A minibinder against a DUF1801 domain-containing protein from Chloroflexota

The site posed a problem of mixed chemistry. Its strands and loops placed an exposed tryptophan and small nonpolar patches among hydroxyl groups, amides and basic side chains, so a binder had to cover hydrophobic surface while accommodating polar neighbours. All structures and binding changes described here were computed, not observed.

Target sequence: MKKDATHDPQGVTELIAQLSHPMAQTIEGIRQTILQASPAITEGVKWNSPSFYCQGWFATINTRKTDRLQLVLHHGAKIRPGAELQQLIADPDKLLHWASNDRAMMTIKADDNFAQLRAPLENIIRQWASYQQELAAEQ

Starting binder, 68 residues: SVTMAKYDFQFARIQGDKAETRKYLRRYIEALRRAGDPESRRLARFYERMLRRLERNPAYFYEMPDAQ

In silico complex, binder last:
């Protein structure tokens, strides 16, 4: 049987261990925060990175730099022109940098206090995942 | 390395950054050509066609396929 690429927690665990990233504890913190935001979220390895799925891949942790992490919120490799997700996601702490109406990034530096970012991140992810589910229900 | 060049290209795409996507695609093509094995050369030709289409028409960014 083929493995379910959208539900591969062992693969994500192995990738994080293999990276030996200086911010490995923060990577795990982001991972758990995303998974806790909704029971509909699953995880896997996509784009050689920890990635998260809810009716589509929507979140991926960029581990390229050793002194920061970048969480990319997206809808896979294709961009959907005309999406207005930026107007729908409440981000009162202004944690997101929006690259387009449907792509955003959150940068977490090594000296940031991730414990204080966890709750606002969880709230953003819950909203993004709800949007994914609403979009799927409309199709 | 081919692995790192691919990583940077993939992330530029999902971030929706057209300029960075072109930049890292050129680097990925160069890395694939340097590797030189038959599969890398096949991928280099595939991505070279993709880059040419993207340079001619930026809207192609929204239609670019994944490699097979």
């Amino acid at each position: 049987m083929k493995k379910d690429a959208t539900h591969d927690p062992q693969g994500v665990t192995e990738l994080i261990a293999q990276l030996s990233h200086p911010m490995a504890q923060t990577i795990e913190g982001i991972r758990q925060t995303i998974l806790q935001a909704s029971p509909a979220i699953t995880e896997g390895v996509k784009w050689n990175s920890p990635s998260f799925y809810c009716q589509g891949w929507f979140a991926t942790i960029n581990t390229r730099k050793t002194d920061r992490l970048q969480l990319v919120l997206h809808h896979g490799a294709k961009i959907r022109p005309g999406a207005e997700l930026q107007q729908l996601i409440a981000d009162p702490d202004k944690l997101l940098h929006w690259a387009s109406n449907d792509r955003a990034m959150m940068t977490i530096k090594a000296d940031d206090n991730f414990a204080q970012l966890r709750a606002p991140l969880e709230n953003i992810i819950r909203q993004w995942a709800s949007y994914q589910q609403e979009l799927a229900a409309e199709q | 390395s081919v692995t790192m060049a691919k990583y940077d290209f993939q992330f530029a795409r999902i971030q929706g950054d057209k300029a960075e996507t072109r930049k890292y695609l050129r680097r990925y093509i160069e890395a694939l050509r340097r590797a030189g094995d038959p599969e890398s050369r096949r991928l280099a030709r595939f991505y070279e066609r993709m880059l040419r289409r993207l340079e001619r028409n930026p809207a192609y960014f929204y239609e670019m396929p994944d490699a097979q």

The binder's first helix initially supplied most of the interface, while its fourth helix touched Ile79 of the target. Each variant was made from the running best and compared with it.

1. Changing arginine 13 to valine and isoleucine 14 to leucine was expected to strengthen the complex. Val13 rested against target Ala77, which arginine had only grazed. Leu14 traded Ala77 for Gly76 but kept the target's Trp47, Thr60 and His74, and a backbone hydrogen bond to Arg103. The pair perhaps fitted this surface more closely, and both were carried forward.

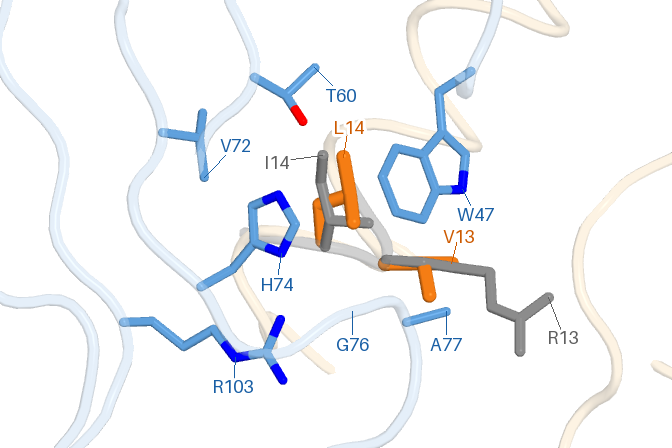
Isoleucine 14 to leucine and arginine 13 to valine near target Trp47, His74 and Ala77, with old side chains gray, new ones orange and target residues blue. These views use one predicted model apiece and draw its polar contacts as dashes; only those that persist from model to model count as bonds in the text.

2. With leucine 14 to glycine and glycine 16 to lysine, predicted binding fell sharply. Gly14 scarcely reached the target surface that leucine had covered. Lys16 met target Trp47, His74 and Arg103, but the binder shifted and its Tyr7 lost hydrogen bonds. Glycine probably left a void and loosened the helix.

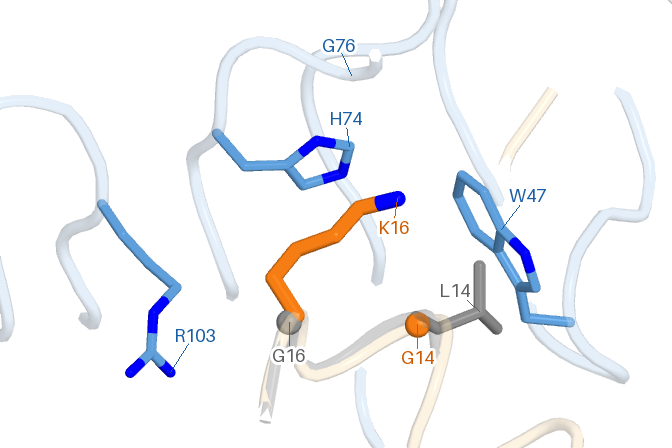
Leucine 14 to glycine and glycine 16 to lysine near target Trp47 and Arg103, with the earlier binder superposed on the variant.

3. The variant combining tyrosine 7 to glutamine, glutamine 10 to tryptophan and phenylalanine 11 to serine was judged far worse in predicted binding. Gln7 lacked tyrosine's hydrogen bonds to target Ser49 and Thr63. Ser11 bonded to target Asn62 but abandoned Thr60, Ile61 and Val72, while Trp10 merely kept the contact with target Trp47. The binder moved, plausibly for want of its original aromatic anchors.

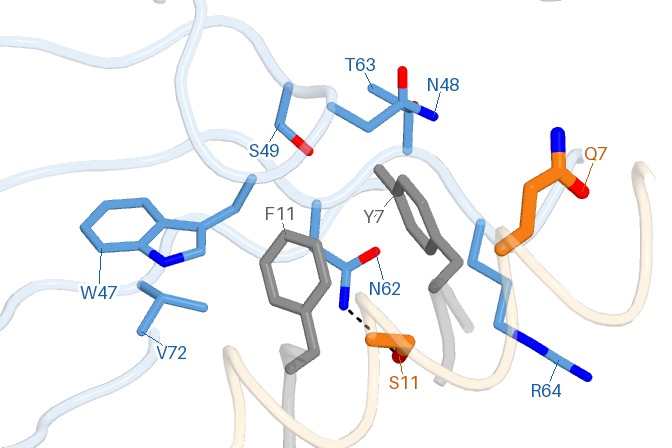
Phenylalanine 11 to serine and tyrosine 7 to glutamine near target Ser49, Asn62 and Thr63.

4. The variant with glutamine 15 to isoleucine and tyrosine 62 to isoleucine was predicted to bind less well. Ile15 still lay against target Val72 and Met105 but could not hydrogen-bond to Gln70. Ile62 lost tyrosine's contact with target Ile79. Either loss could have contributed.

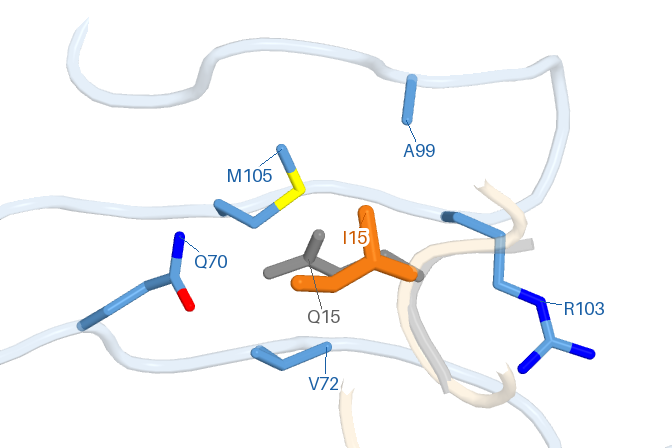
Glutamine 15 to isoleucine near target Gln70, Val72 and Met105.

5. Modelled together, methionine 4 to aspartate, phenylalanine 11 to methionine and glutamine 68 to aspartate looked like an improvement. Asp4 added a salt bridge to an existing contact with target Arg64. Asp68, at a previously unengaged position, paired with target Lys46 and bonded to the Trp47 backbone, and binder Asp66 also engaged Trp47. Met11 touched less of the target than phenylalanine had, keeping Thr60 and Asn62. Charge complementarity was a likely explanation, though no substitution was isolated. All three were retained.

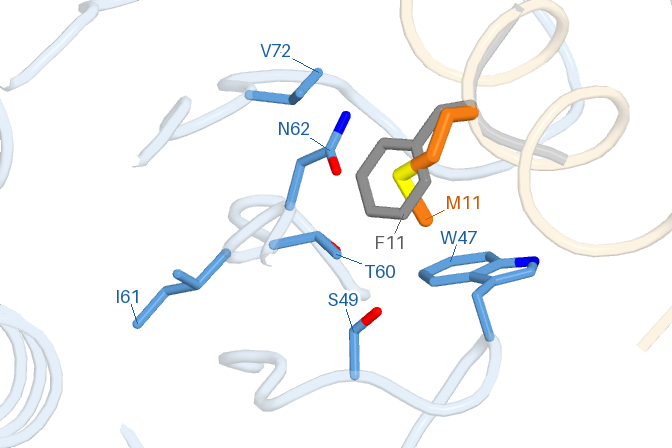
Phenylalanine 11 to methionine near target Thr60, Asn62 and Val72.

6. Introducing aspartate 4 to asparagine and glutamine 10 to glutamate decreased the predicted affinity. Asn4 still touched target Arg64, but a neutral amide could not form the salt bridge. Glu10 remained against target Trp47, while binder Asp66 lost its contacts. The acid seemed more useful at position 4 than at 10.

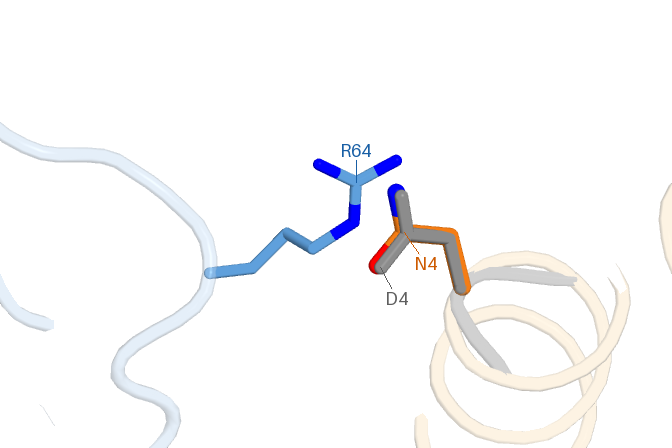
Aspartate 4 to asparagine beside target Arg64.

7. Aspartate 8 to tryptophan, aspartate 66 to valine and aspartate 68 to threonine were expected to weaken the complex greatly. The variant could not be placed reliably on the target. Asp8 had paired with target Arg64, and the tail aspartates with Lys46, so removing these charges plausibly undermined recognition at both positions.

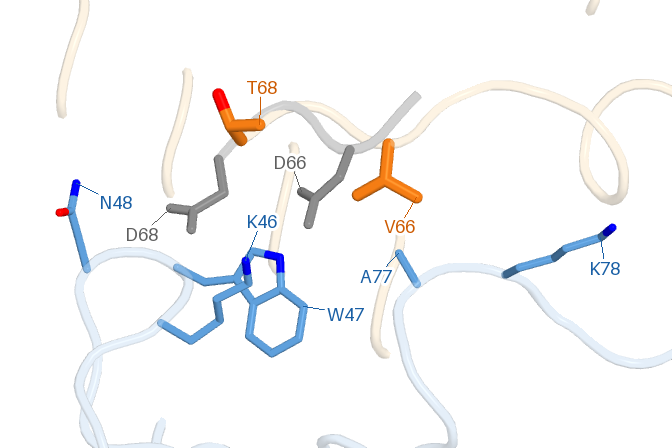
Aspartate 66 to valine and aspartate 68 to threonine near target Lys46 and Trp47.

8. With aspartate 8 to leucine and methionine 11 to phenylalanine, computed binding dropped steeply. Phe11 regained target Ile61 and Val72, but Leu8 touched Arg64 without pairing with its charge. Binder Asp4 also lost contact with that arginine, and Tyr7 lost its bonds to target Ser49 and Thr63. Extra nonpolar contact apparently did not offset the disrupted polar network.

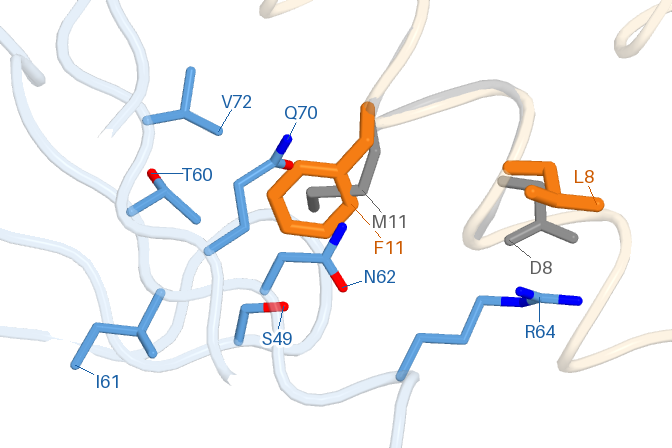
Methionine 11 to phenylalanine and aspartate 8 to leucine near target Val72 and Arg64.

9. The aspartate 4 to arginine variant was judged worse in modelled binding. The salt bridge to target Arg64 gave way to like charges in close proximity, and binder Asp68 lost its hold on target Trp47. This lone substitution supported a preference for negative over positive charge at position 4.

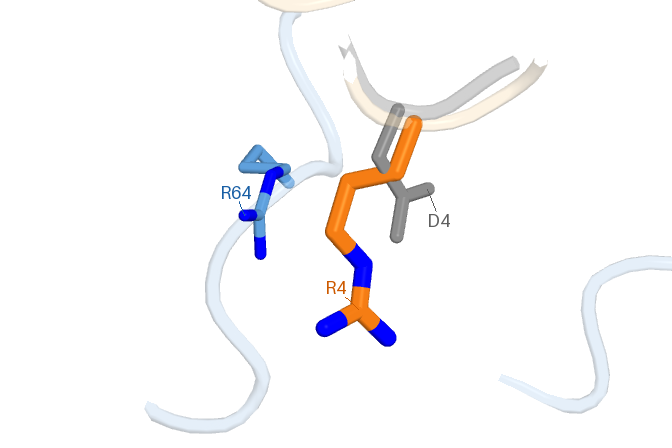
Aspartate 4 to arginine beside target Arg64.

10. The variant with tyrosine 7 to asparagine and leucine 14 to valine was predicted to bind far less well. Asn7 kept only target Asn48, losing Arg64 and the hydrogen bonds to Ser49 and Thr63. Val14 gained target Ala77 but lost Thr60 and Gly76. Both replacements were probably too short, and valine also suits helices less than leucine does.

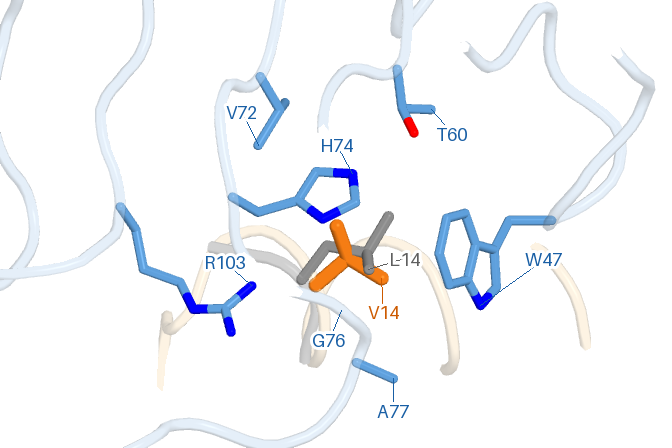
Leucine 14 to valine near target Trp47, Thr60 and His74.

11. In the calculation, tyrosine 7 to glutamine, valine 13 to glutamate and aspartate 66 to alanine looked like a setback. Gln7 bonded to target Ser49 and the Trp47 and Asn48 backbone, but missed Thr63. Glu13 left target Ala77 and only brushed Arg103. Ala66 made no lasting contact, and binder Asp68 lost target Lys46, suggesting that the tail aspartates supported each other.

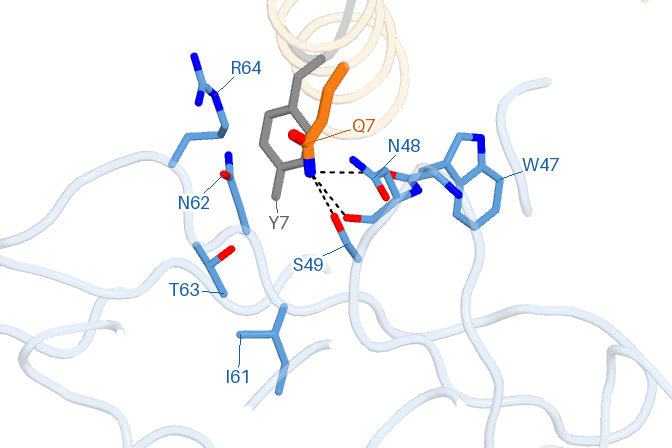
Tyrosine 7 to glutamine near target Asn48, Ser49 and Thr63.

12. Introducing tyrosine 7 to glutamine with methionine 11 to alanine greatly decreased the predicted affinity. Gln7 again reached target Ser49 but not Thr63, while Ala11 lost Thr60 and hardly met Asn62. Shrinking side chains on adjacent helical turns probably left the centre of the interface underfilled.

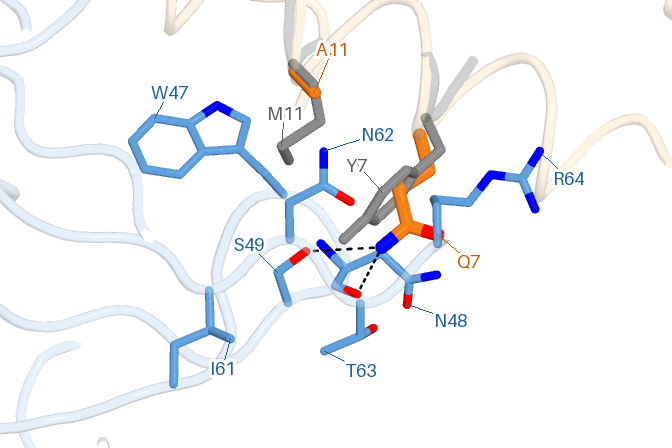
Tyrosine 7 to glutamine and methionine 11 to alanine near target Ser49, Asn62 and Thr63.

13. Tyrosine 7 to asparagine and glutamine 15 to lysine were expected to weaken the complex markedly. Lys15 preserved glutamine's contacts with target Gln70, Val72 and Met105, whereas Asn7 again kept only Asn48. The binder's tail also lost hydrogen bonds to target Trp47. Losing tyrosine seemed the likelier cause, although the added positive charge could not be excluded.

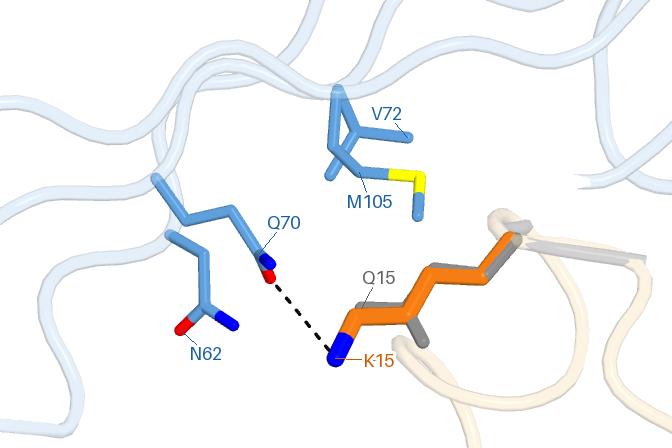
Glutamine 15 to lysine near target Gln70, Val72 and Met105.

14. With aspartate 4 to methionine, methionine 11 to tryptophan and leucine 14 to isoleucine, predicted binding fell heavily. No dependable arrangement of the complex emerged. Met4 and Ile14 had both been accommodated in the starting binder, so crowding by tryptophan near target Thr60 and Asn62 was a suspect, alongside the forfeited Arg64 salt bridge.

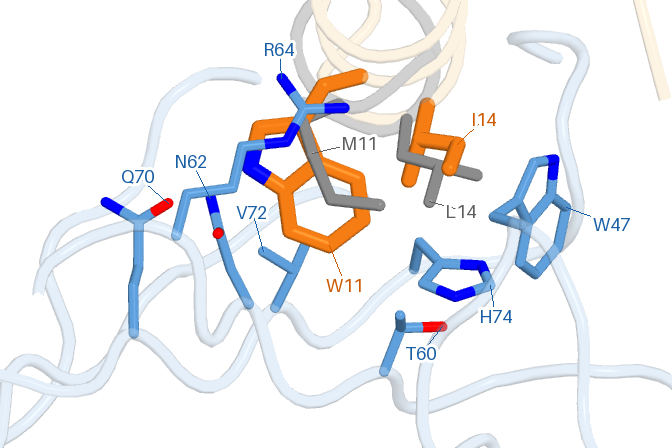
Leucine 14 to isoleucine and methionine 11 to tryptophan near target Trp47, Thr60 and Asn62.

15. The variant carrying aspartate 4 to tyrosine, methionine 11 to leucine and leucine 14 to asparagine was judged far poorer in computed binding. Its position on the target was uncertain, leaving no contacts to interpret. Tyrosine could not supply the charge that had paired with target Arg64, and asparagine presumably suited the surface around Trp47 less than leucine had.

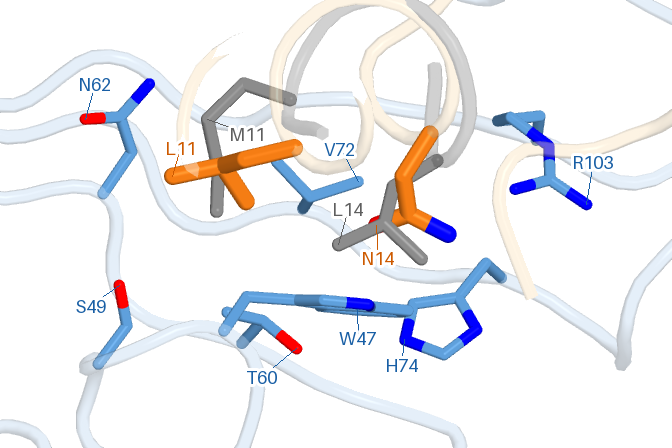
Leucine 14 to asparagine and methionine 11 to leucine near target Trp47, Thr60 and His74.

16. The variant with methionine 11 to phenylalanine and glutamine 15 to glutamate was predicted to bind much less well. Phe11 recovered its original broad footprint, but Glu15 lost the hydrogen bond to target Gln70, and binder Tyr7 lost that to Ser49. A carboxylate against target Val72 and Met105 may have been costly to desolvate, though phenylalanine's share remained unresolved.

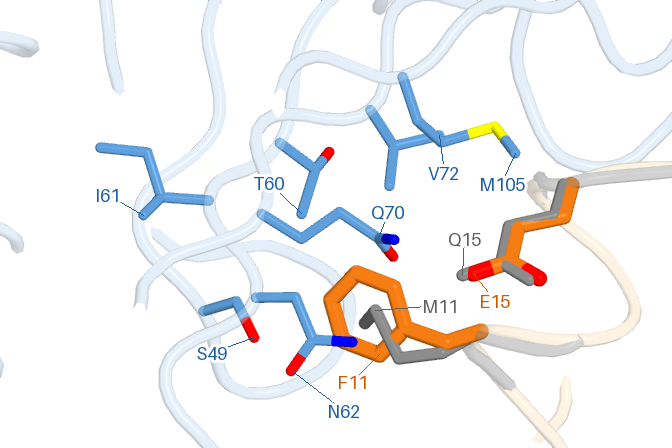
Methionine 11 to phenylalanine and glutamine 15 to glutamate near target Thr60, Gln70 and Val72.

17. When modelled, tyrosine 7 to tryptophan, methionine 11 to glycine and valine 13 to serine looked like a severe loss. The complex had no trustworthy geometry. Tryptophan lacked the hydroxyl that probably served target Ser49 and Thr63, glycine offered no side chain to Thr60, and serine was less hydrophobic beside Ala77; any could have mattered.

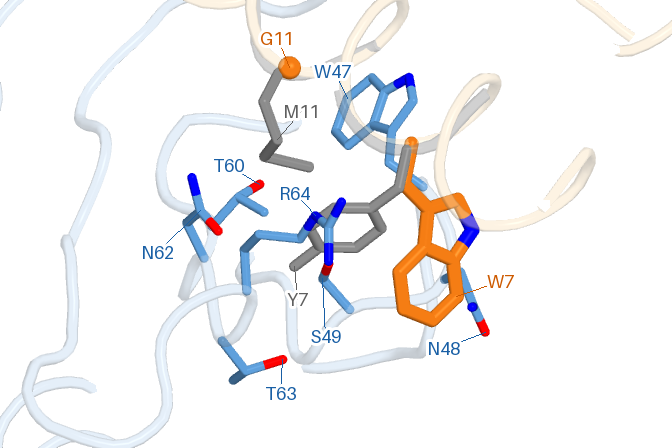
Tyrosine 7 to tryptophan and methionine 11 to glycine near target Ser49, Thr60 and Thr63, with the variant superposed on the earlier design.

18. Introducing glutamine 10 to asparagine increased the predicted affinity. The shorter amide lay against target Trp47 as glutamine had, and binder Asp66 lost its salt bridge to target Lys46. The contacts did not explain the gain. The substitution was kept.

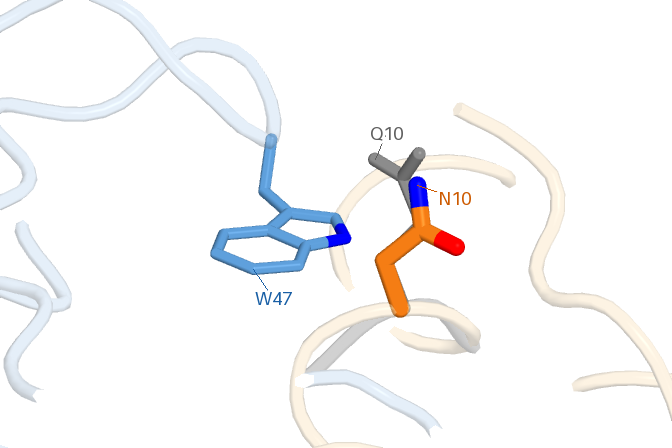
Glutamine 10 to asparagine beside target Trp47.

This last variant was the best overall, with a confidently modelled interface and far better predicted binding than the starting binder. It carried the substitutions of variants 1, 5 and 18.

Final binder: SVTDAKYDFNMAVLQGDKAETRKYLRRYIEALRRAGDPESRRLARFYERMLRRLERNPAYFYEMPDAD

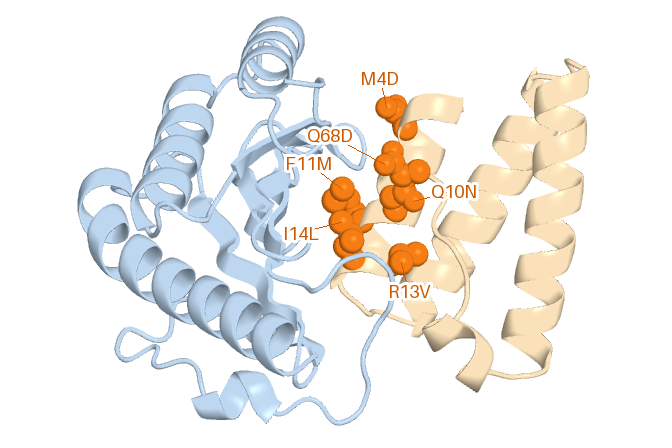
The final complex, with the target pale blue, the binder pale orange and side chains that differ from the start as orange spheres.

The predictions favored a binder whose first helix combined acidic, hydrogen-bonding and nonpolar side chains. Aspartates at binder positions 4 and 8 matched target Arg64, and tyrosine at 7 reached Ser49 and Thr63. Methionine at 11, valine at 13 and leucine at 14 covered the target surface around Thr60, Trp47, His74 and Ala77. Neutral amides suited position 10, beside target Trp47, and position 15, beside Gln70. Further along the binder, aromatic residues at 61 and 62 covered target Ile79, and aspartates at 66 and 68 engaged Trp47, the latter also pairing with Lys46.

Most of these preferences rested on combined substitutions; only those at positions 4 and 10 were examined alone. With that caution, the predictions favored keeping the aspartates and Tyr7, and avoiding positive charge beside target Arg64, very small residues at binder positions 11 and 14, and added bulk at 11.